# A minibinder at the surface of a carrier domain

The target is a carrier domain-containing protein from Actinomycetes.

Target sequence: MTVPESQVADELMGFIRTEFLDGDPAGELTDETPLLAWGVLDSFKTARLLSFIEDELGSPIPPAELYAGNFRDIRSIAAMVHANGGRARAARQDTAQ

Starting minibinder: SLEEKLAHLEQALEFYGGLTVDDYNDAVESGMMEHAKDELKLLIRKVSDIEEAIVETKEAIAQ

The two are predicted to dock like this:
């Protein structure tokens, strides 16, 4: 069963606020905030976010999807995670034995 | 397509493989030295995974 995309976006929002924006006291973060252009994410912080996605959301991301375009904003990241949650889930069913 | 997969892999390598000693030092200065080490190890693994996928994809294209 895949995790709903909106739930993924909520989880990403919380992680980014806490870890990168000190709780976002100005309330500036939205799911369309251009994370790379505003400097919220760089390659190092994106690697931290990937650790969260894989470990906490259970969504391993294929190397071909790690390019910067997929990390433009929270909406883009959530779509990527959601698509891979379904794929990862299906592949694991065959190997669960 | 394999050509699109290769292009995305090369874009990913350009993005992550550009990490510098300055980026590592910035993480250490944030007071998270142990976290910085763990995250650097994750990044090194991701770069290695990307490089392996590039080789495999180029070989598949050459078939």
């Amino acid at each position: 069963m895949t995790v709903p995309e909106s739930q993924v976006a909520d989880e990403l929002m919380g992680f980014i606020r806490t870890e990168f924006l000190d709780g976002d006291p100005a309330g500036e973060l939205t799911d369309e905030t251009p994370l790379l252009a505003w400097g919220v994410l760089d390659s190092f912080k994106t690697a931290r976010l990937l650790s969260f996605i894989e470990d906490e959301l259970g969504s391993p991301i294929p190397p071909a999807e790690l390019y910067a375009g997929n990390f433009r904003d929270i909406r883009s990241i959530a779509a990527m995670v959601h698509a891979n949650g379904g794929r990862a889930r299906a592949a694991r069913q065959d190997t669960a034995q | 397509s394999l050509e699109e997969k290769l292009a995305h892999l090369e874009q990913a390598l350009e993005f992550y493989g550009g990490l510098t000693v300055d980026d590592y030092n910035d993480a250490v200065e944030s007071g998270m030295m142990e976290h910085a080490k763990d995250e650097l190890k994750l990044l090194i693994r991701k770069v290695s995974d990307i490089e392996e996928a590039i080789v495999e994809t180029k070989e598949a294209i050459a078939q």

Every structure and every change in binding described here is computed from modelled interfaces, and none is measured.

## Helix 1 facing the target's L66

The first design changes the binder's Y to E at position 16 and is predicted to weaken binding severely. In the starting design, our initial reference, Y16 lies against the target's T46, L50 and L66 and hydrogen-bonds to the L66 backbone. With glutamate, the model cannot place the binder reliably. A charge is probably costly on this largely nonpolar patch.

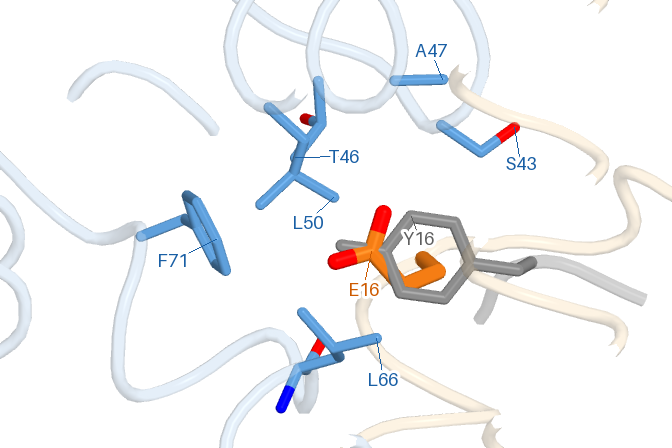
Y to E at position 16, laid onto the reference pose near the target's T46, L50 and L66, with the old side chain gray, the new one orange and target residues blue. The close-ups each come from a single predicted structure, whose polar contacts are dashed; some don't hold up in repeat predictions, and the text doesn't count them.

Replacing A with Y at position 12 also ranks far lower. The binder's A12 sits against the target's L66 and Y67, whereas the tyrosine design finds no dependable binding arrangement. The likely reading is that a methyl group fits here and a ring does not.

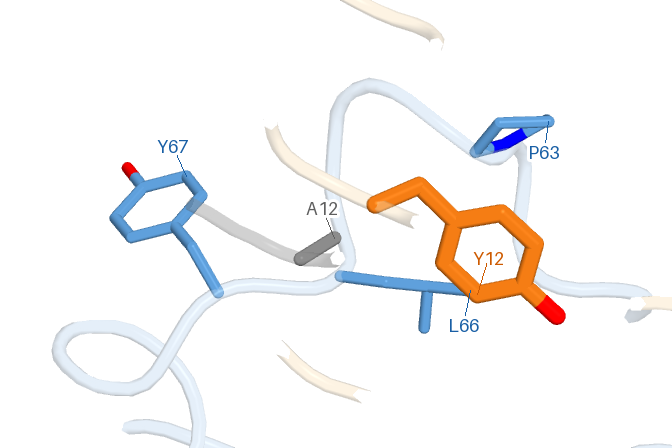
A to Y at position 12, near the target's P63, L66 and Y67.

## Around the target's S43, F44 and A47

With D to L at position 23, predicted affinity rises. The aspartate on helix 1 has no lasting contact with the target, but leucine rests against the target's F44, plausibly covering an exposed aromatic surface. Nearby contacts shift too: the binder's L19, E39 and L42 gain the target's T46, A47 and L50, respectively, while its F15 and Y16 leave T46, and F15 also leaves S43. This design becomes the reference.

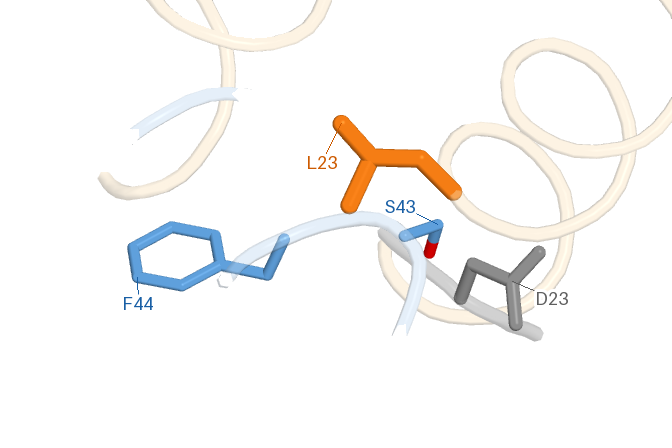
D to L at position 23, beside the target's S43 and F44.

Changing D to E at position 22 leaves predicted binding about the same. The binder's aspartate only grazes the target's S43, and the longer glutamate meets it more fully. That closer contact brings no evident benefit, so D22 stays.

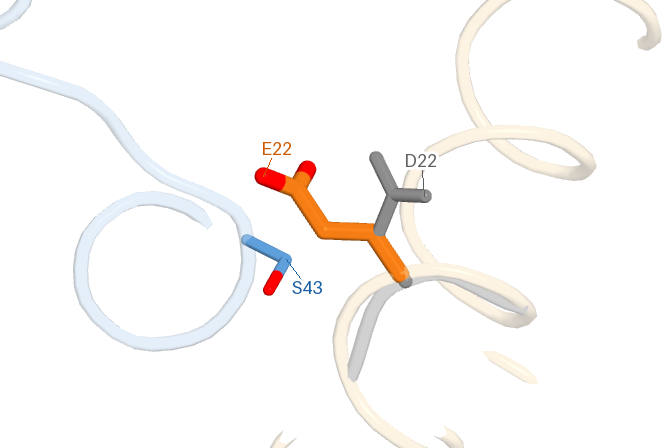
D to E at position 22, beside the target's S43.

The replacement of L with I at position 43 is predicted to destabilize the complex greatly. The binder's L43, on helix 2, presses against the target's A47, and with isoleucine the binding geometry becomes uncertain. The two residues are equally large and similarly hydrophobic, so shape may matter: isoleucine branches closer to the backbone.

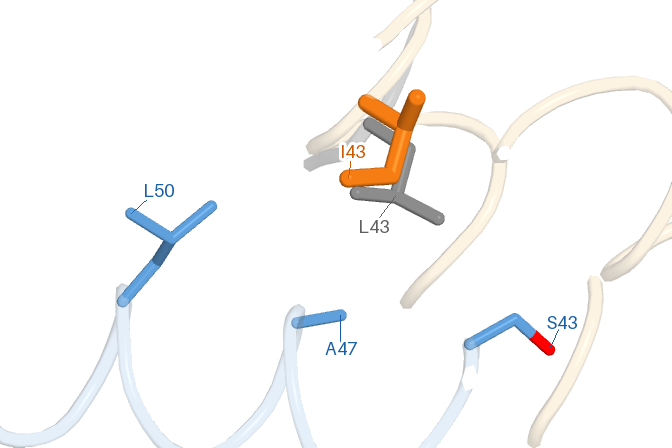
L to I at position 43, near the target's S43, A47 and L50.

## The margins of the interface

A design with Q to Y at position 11 is predicted to bind far more weakly. Both side chains merely brush the target's Y67 from helix 1, so the contacts do not explain the loss. Putting one aromatic ring near another is no guarantee of a useful interaction.

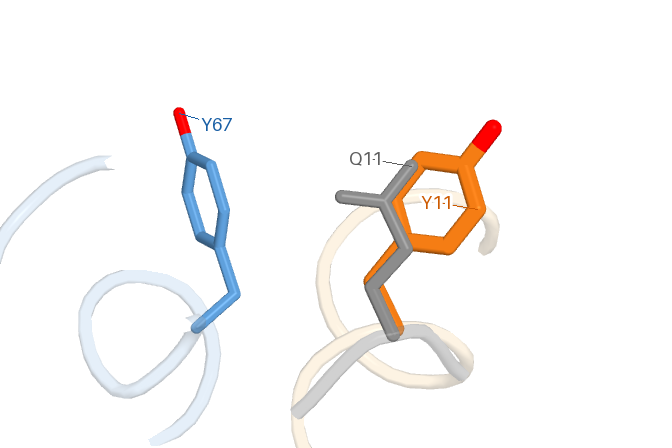
Q to Y at position 11, near the target's Y67.

Changing I to K at position 44 is predicted to strengthen binding. Neither residue at this helix 2 position makes a persistent contact with the target, so the interface offers no direct explanation. Lysine may suit the binder's own surface better or alter its overall charge usefully. The reference now carries both L23 and K44.

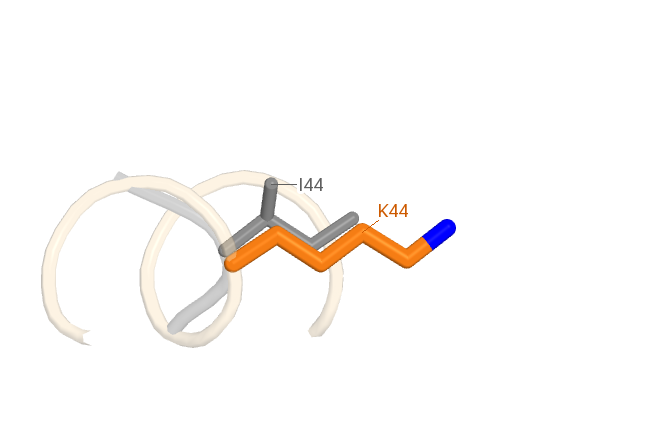
I to K at position 44, with no target residue close enough to be drawn.

With D to P at position 49, predicted affinity falls sharply. Either residue only skims the target's P63, but contacts change elsewhere. The binder's K5 loses the target's A64 and its K46 loses L50, although its F15 gains Y67. Proline lacks the backbone NH that helical hydrogen bonding needs, so it probably distorts helix 2.

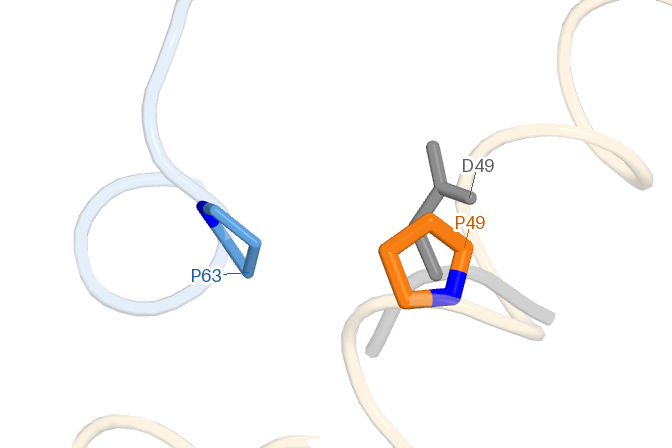
D to P at position 49, near the target's P63.

## Along the face of helix 1

Replacing L with K at position 19 ranks lower. The binder's leucine lies against the target's S43 and T46. Lysine keeps S43, forms a backbone hydrogen bond with it and also bonds to the target's L41 backbone, but gives up T46.

Elsewhere, the binder's F15 loses the target's L36 and its L23 loses a backbone hydrogen bond to S43, while its H35 and L42 gain F44 and S51. The new interactions apparently do not repay what is lost.

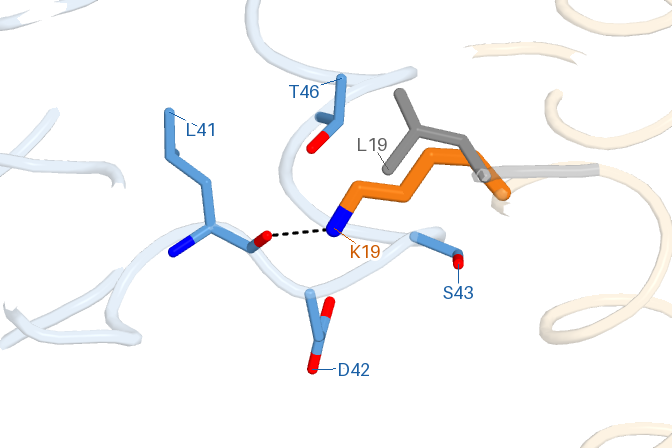
L to K at position 19, near the target's L41, D42, S43 and T46.

The change of Y to K at position 16 is predicted to weaken binding drastically. The reference tyrosine contacts the target's L50 and L66 and bonds to the L66 backbone, while lysine leaves the model without a trustworthy complex. Since glutamate fares similarly, this patch seems to disfavor charge of either sign.

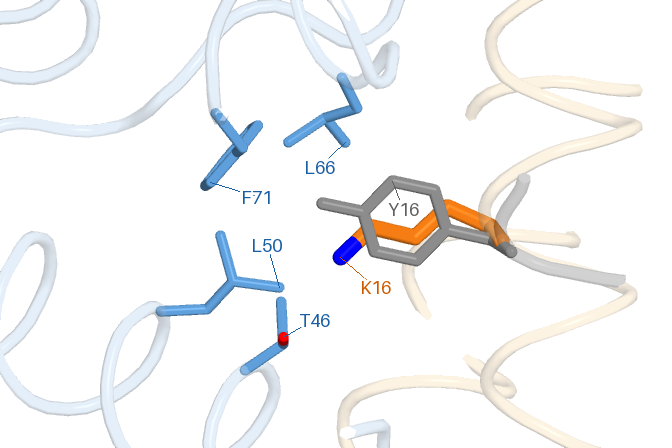
Y to K at position 16, near the target's T46, L50, L66 and F71.

With D to E at position 26, predicted affinity is essentially unchanged. The binder's faint contact from here to the target's S43 disappears, and the backbone hydrogen bond to S43 passes from the binder's L23 to its L19. Either acid appears acceptable at this edge, and D26 is retained.

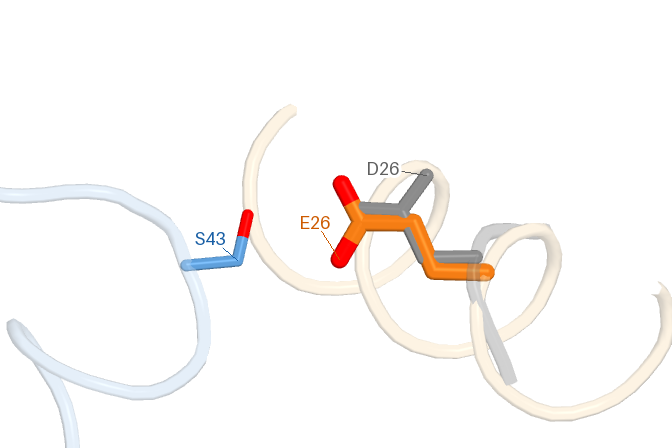
D to E at position 26, near the target's S43.

A design with L to F at position 9 ranks far below the reference. The binder's L9 nestles against the target's P63 and A64, but phenylalanine yields no convincing placement of the binder. Its broad, rigid ring may be unable to fit the space that leucine occupies.

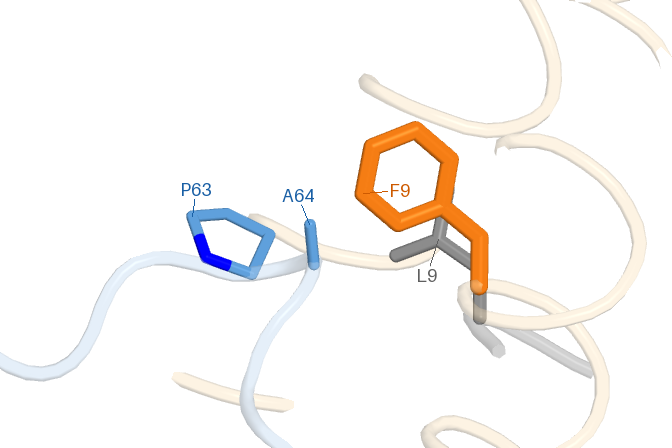
L to F at position 9, beside the target's P63 and A64.

Changing F to Y at position 15 is predicted to destabilize the complex. The binder's F15 sits against the target's L36 and A68, whereas tyrosine makes only glancing contact with L36 and T46. The binder's H35 and L42 gain the target's F44 and S51, without making up the difference. The added hydroxyl probably keeps the ring from settling onto its nonpolar partners.

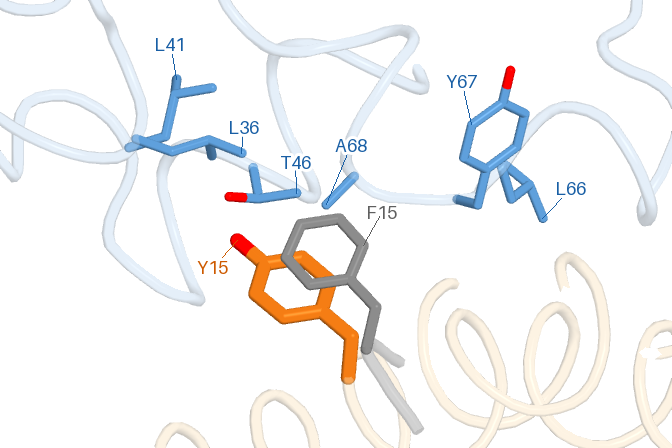
F to Y at position 15, near the target's L36, T46, Y67 and A68.

The design with L to P at position 23 is predicted to bind much more weakly. The binder's leucine covers the target's F44 and makes a backbone hydrogen bond to S43, and proline does neither. The binder's L19 takes over the hydrogen bond and its L43 reaches the target's S43. Losing F44 likely hurts, and proline may also strain the helix.

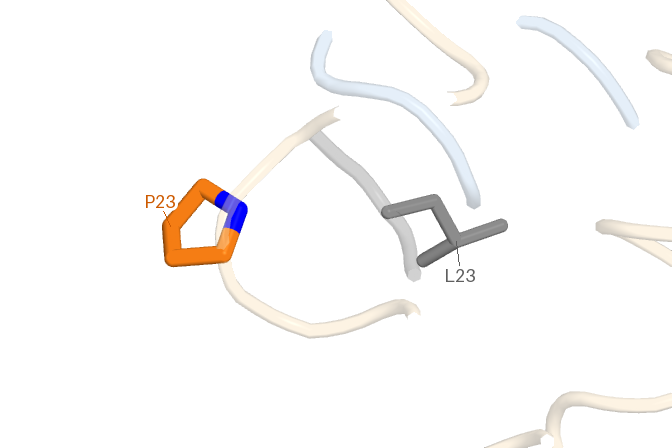
L to P at position 23, with the old binder laid onto the new pose and no target residue close enough to be drawn.

## Contacts with the target's A47, L66 and Y67

With L to G at position 43, predicted affinity drops steeply. Glycine has no side chain to reach the target's A47, and it tends to loosen helices. The binder's F15 gains the target's Y67 and F71 and its H35 gains F44, while its K5 loses A64. Together with the isoleucine result, this suggests that the site needs both leucine's bulk and its shape.

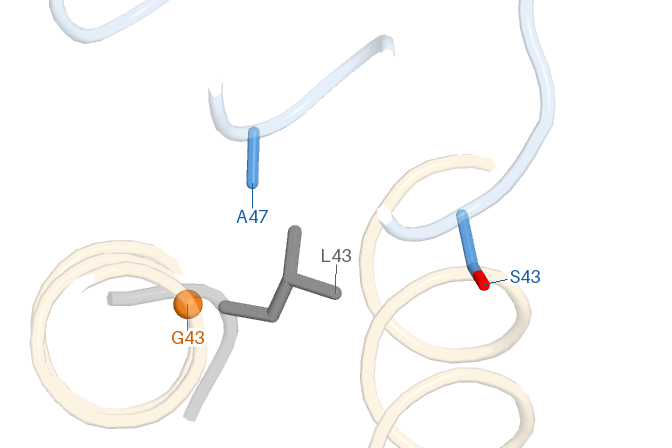
L to G at position 43, near the target's S43 and A47.

Replacing Y with F at position 16 is predicted to stabilize the complex. Phenylalanine keeps the contacts with the target's L50 and L66 but cannot hydrogen-bond to the L66 backbone. Meanwhile, the binder's neighboring F15 gains the target's Y67 and F71. Removing the hydroxyl may allow a closer nonpolar fit that is worth more than the bond. This design becomes the reference, with F16, L23 and K44.

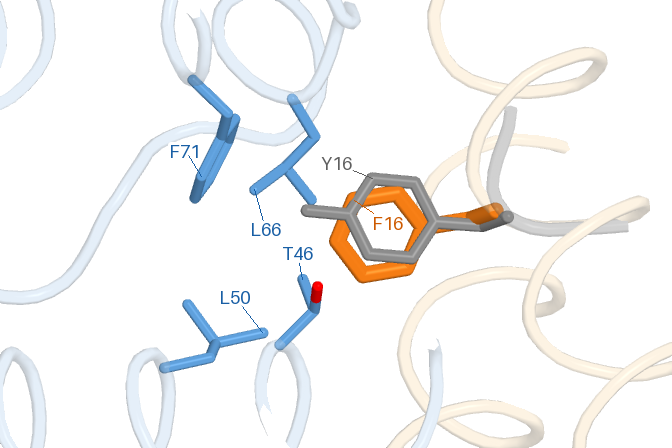
Y to F at position 16, near the target's T46, L50, L66 and F71.

A further change, F to L at position 16, ranks about level with this reference. Leucine holds the target's L66 but lets go of its L50, as do the binder's L42 and K46. Across the residues tried here, nonpolar character seems more important than an aromatic ring. F16 stays.

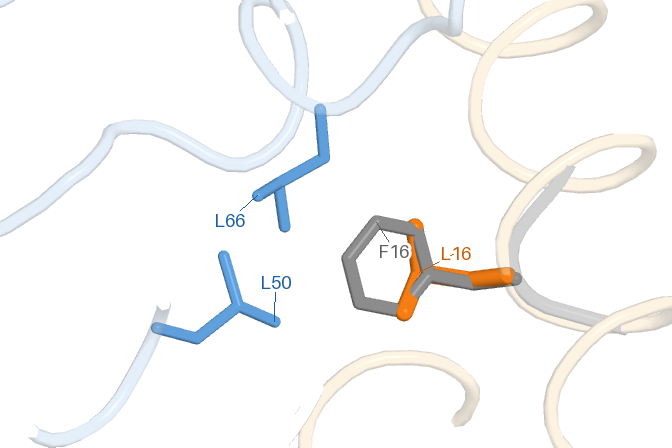
F to L at position 16, beside the target's L50 and L66.

Changing H to A at position 8 makes no appreciable difference to predicted binding. Alanine still meets the target's Y67 from helix 1, which suggests that the histidine ring is dispensable. The binder's H35 gains the target's F44, and its K5 loses A64. H8 is kept.

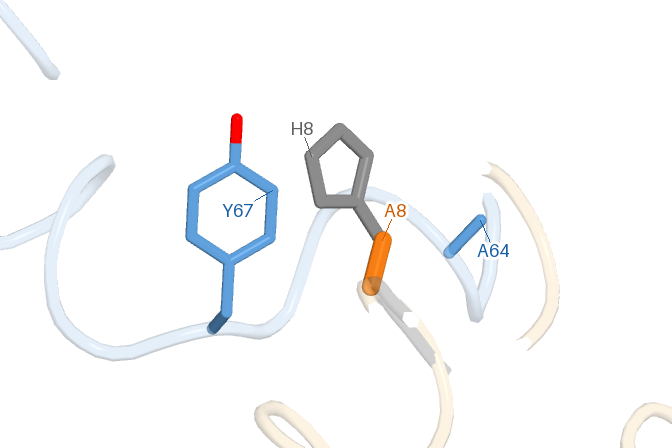
H to A at position 8, near the target's A64 and Y67.

## What the target asks of a binder

The best design carries Y to F at position 16, D to L at position 23 and I to K at position 44. It ranks far higher than the start, and its interface is predicted with confidence.

Final minibinder: SLEEKLAHLEQALEFFGGLTVDLYNDAVESGMMEHAKDELKLLKRKVSDIEEAIVETKEAIAQ

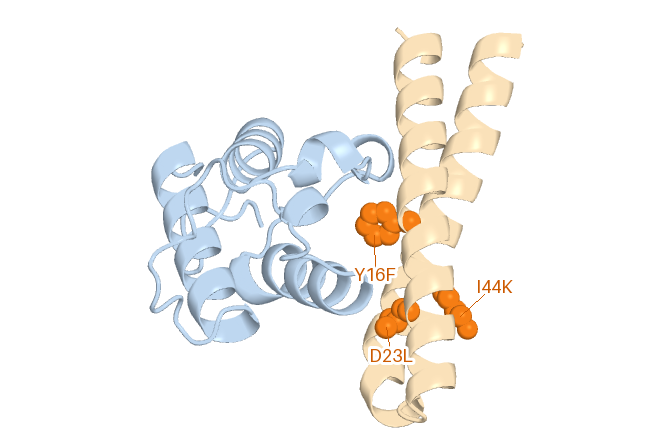
The final complex, with the target pale blue, the binder pale orange and the side chains that differ from the start as orange spheres.

The predictions favor a closely fitted, mostly nonpolar face on helix 1. They prefer the binder's L9 against the target's P63 and A64, a small A12 against L66 and Y67, and F15 among L36, Y67, A68 and F71. Position 16 suits phenylalanine or leucine against the target's L66. The binder's L19 covers the target's S43 and T46, and its L23 covers F44.

On helix 2, the predictions favor leucine at position 43 against the target's A47, and lysine over isoleucine at position 44, away from the contacts. The binder's E39, L42, K46 and I50 complete the interface, with K46 forming a salt bridge to the target's E54, but none is tested by replacement. Positions 8, 22 and 26 tolerate the changes tried.

The computed outcomes argue against charge at binder positions 16 and 19, aromatic rings at 9, 11 and 12, a ring hydroxyl at 15 or 16, isoleucine or glycine at 43, and proline within either helix. At this target, they favor a good nonpolar fit over additional hydrogen bonds.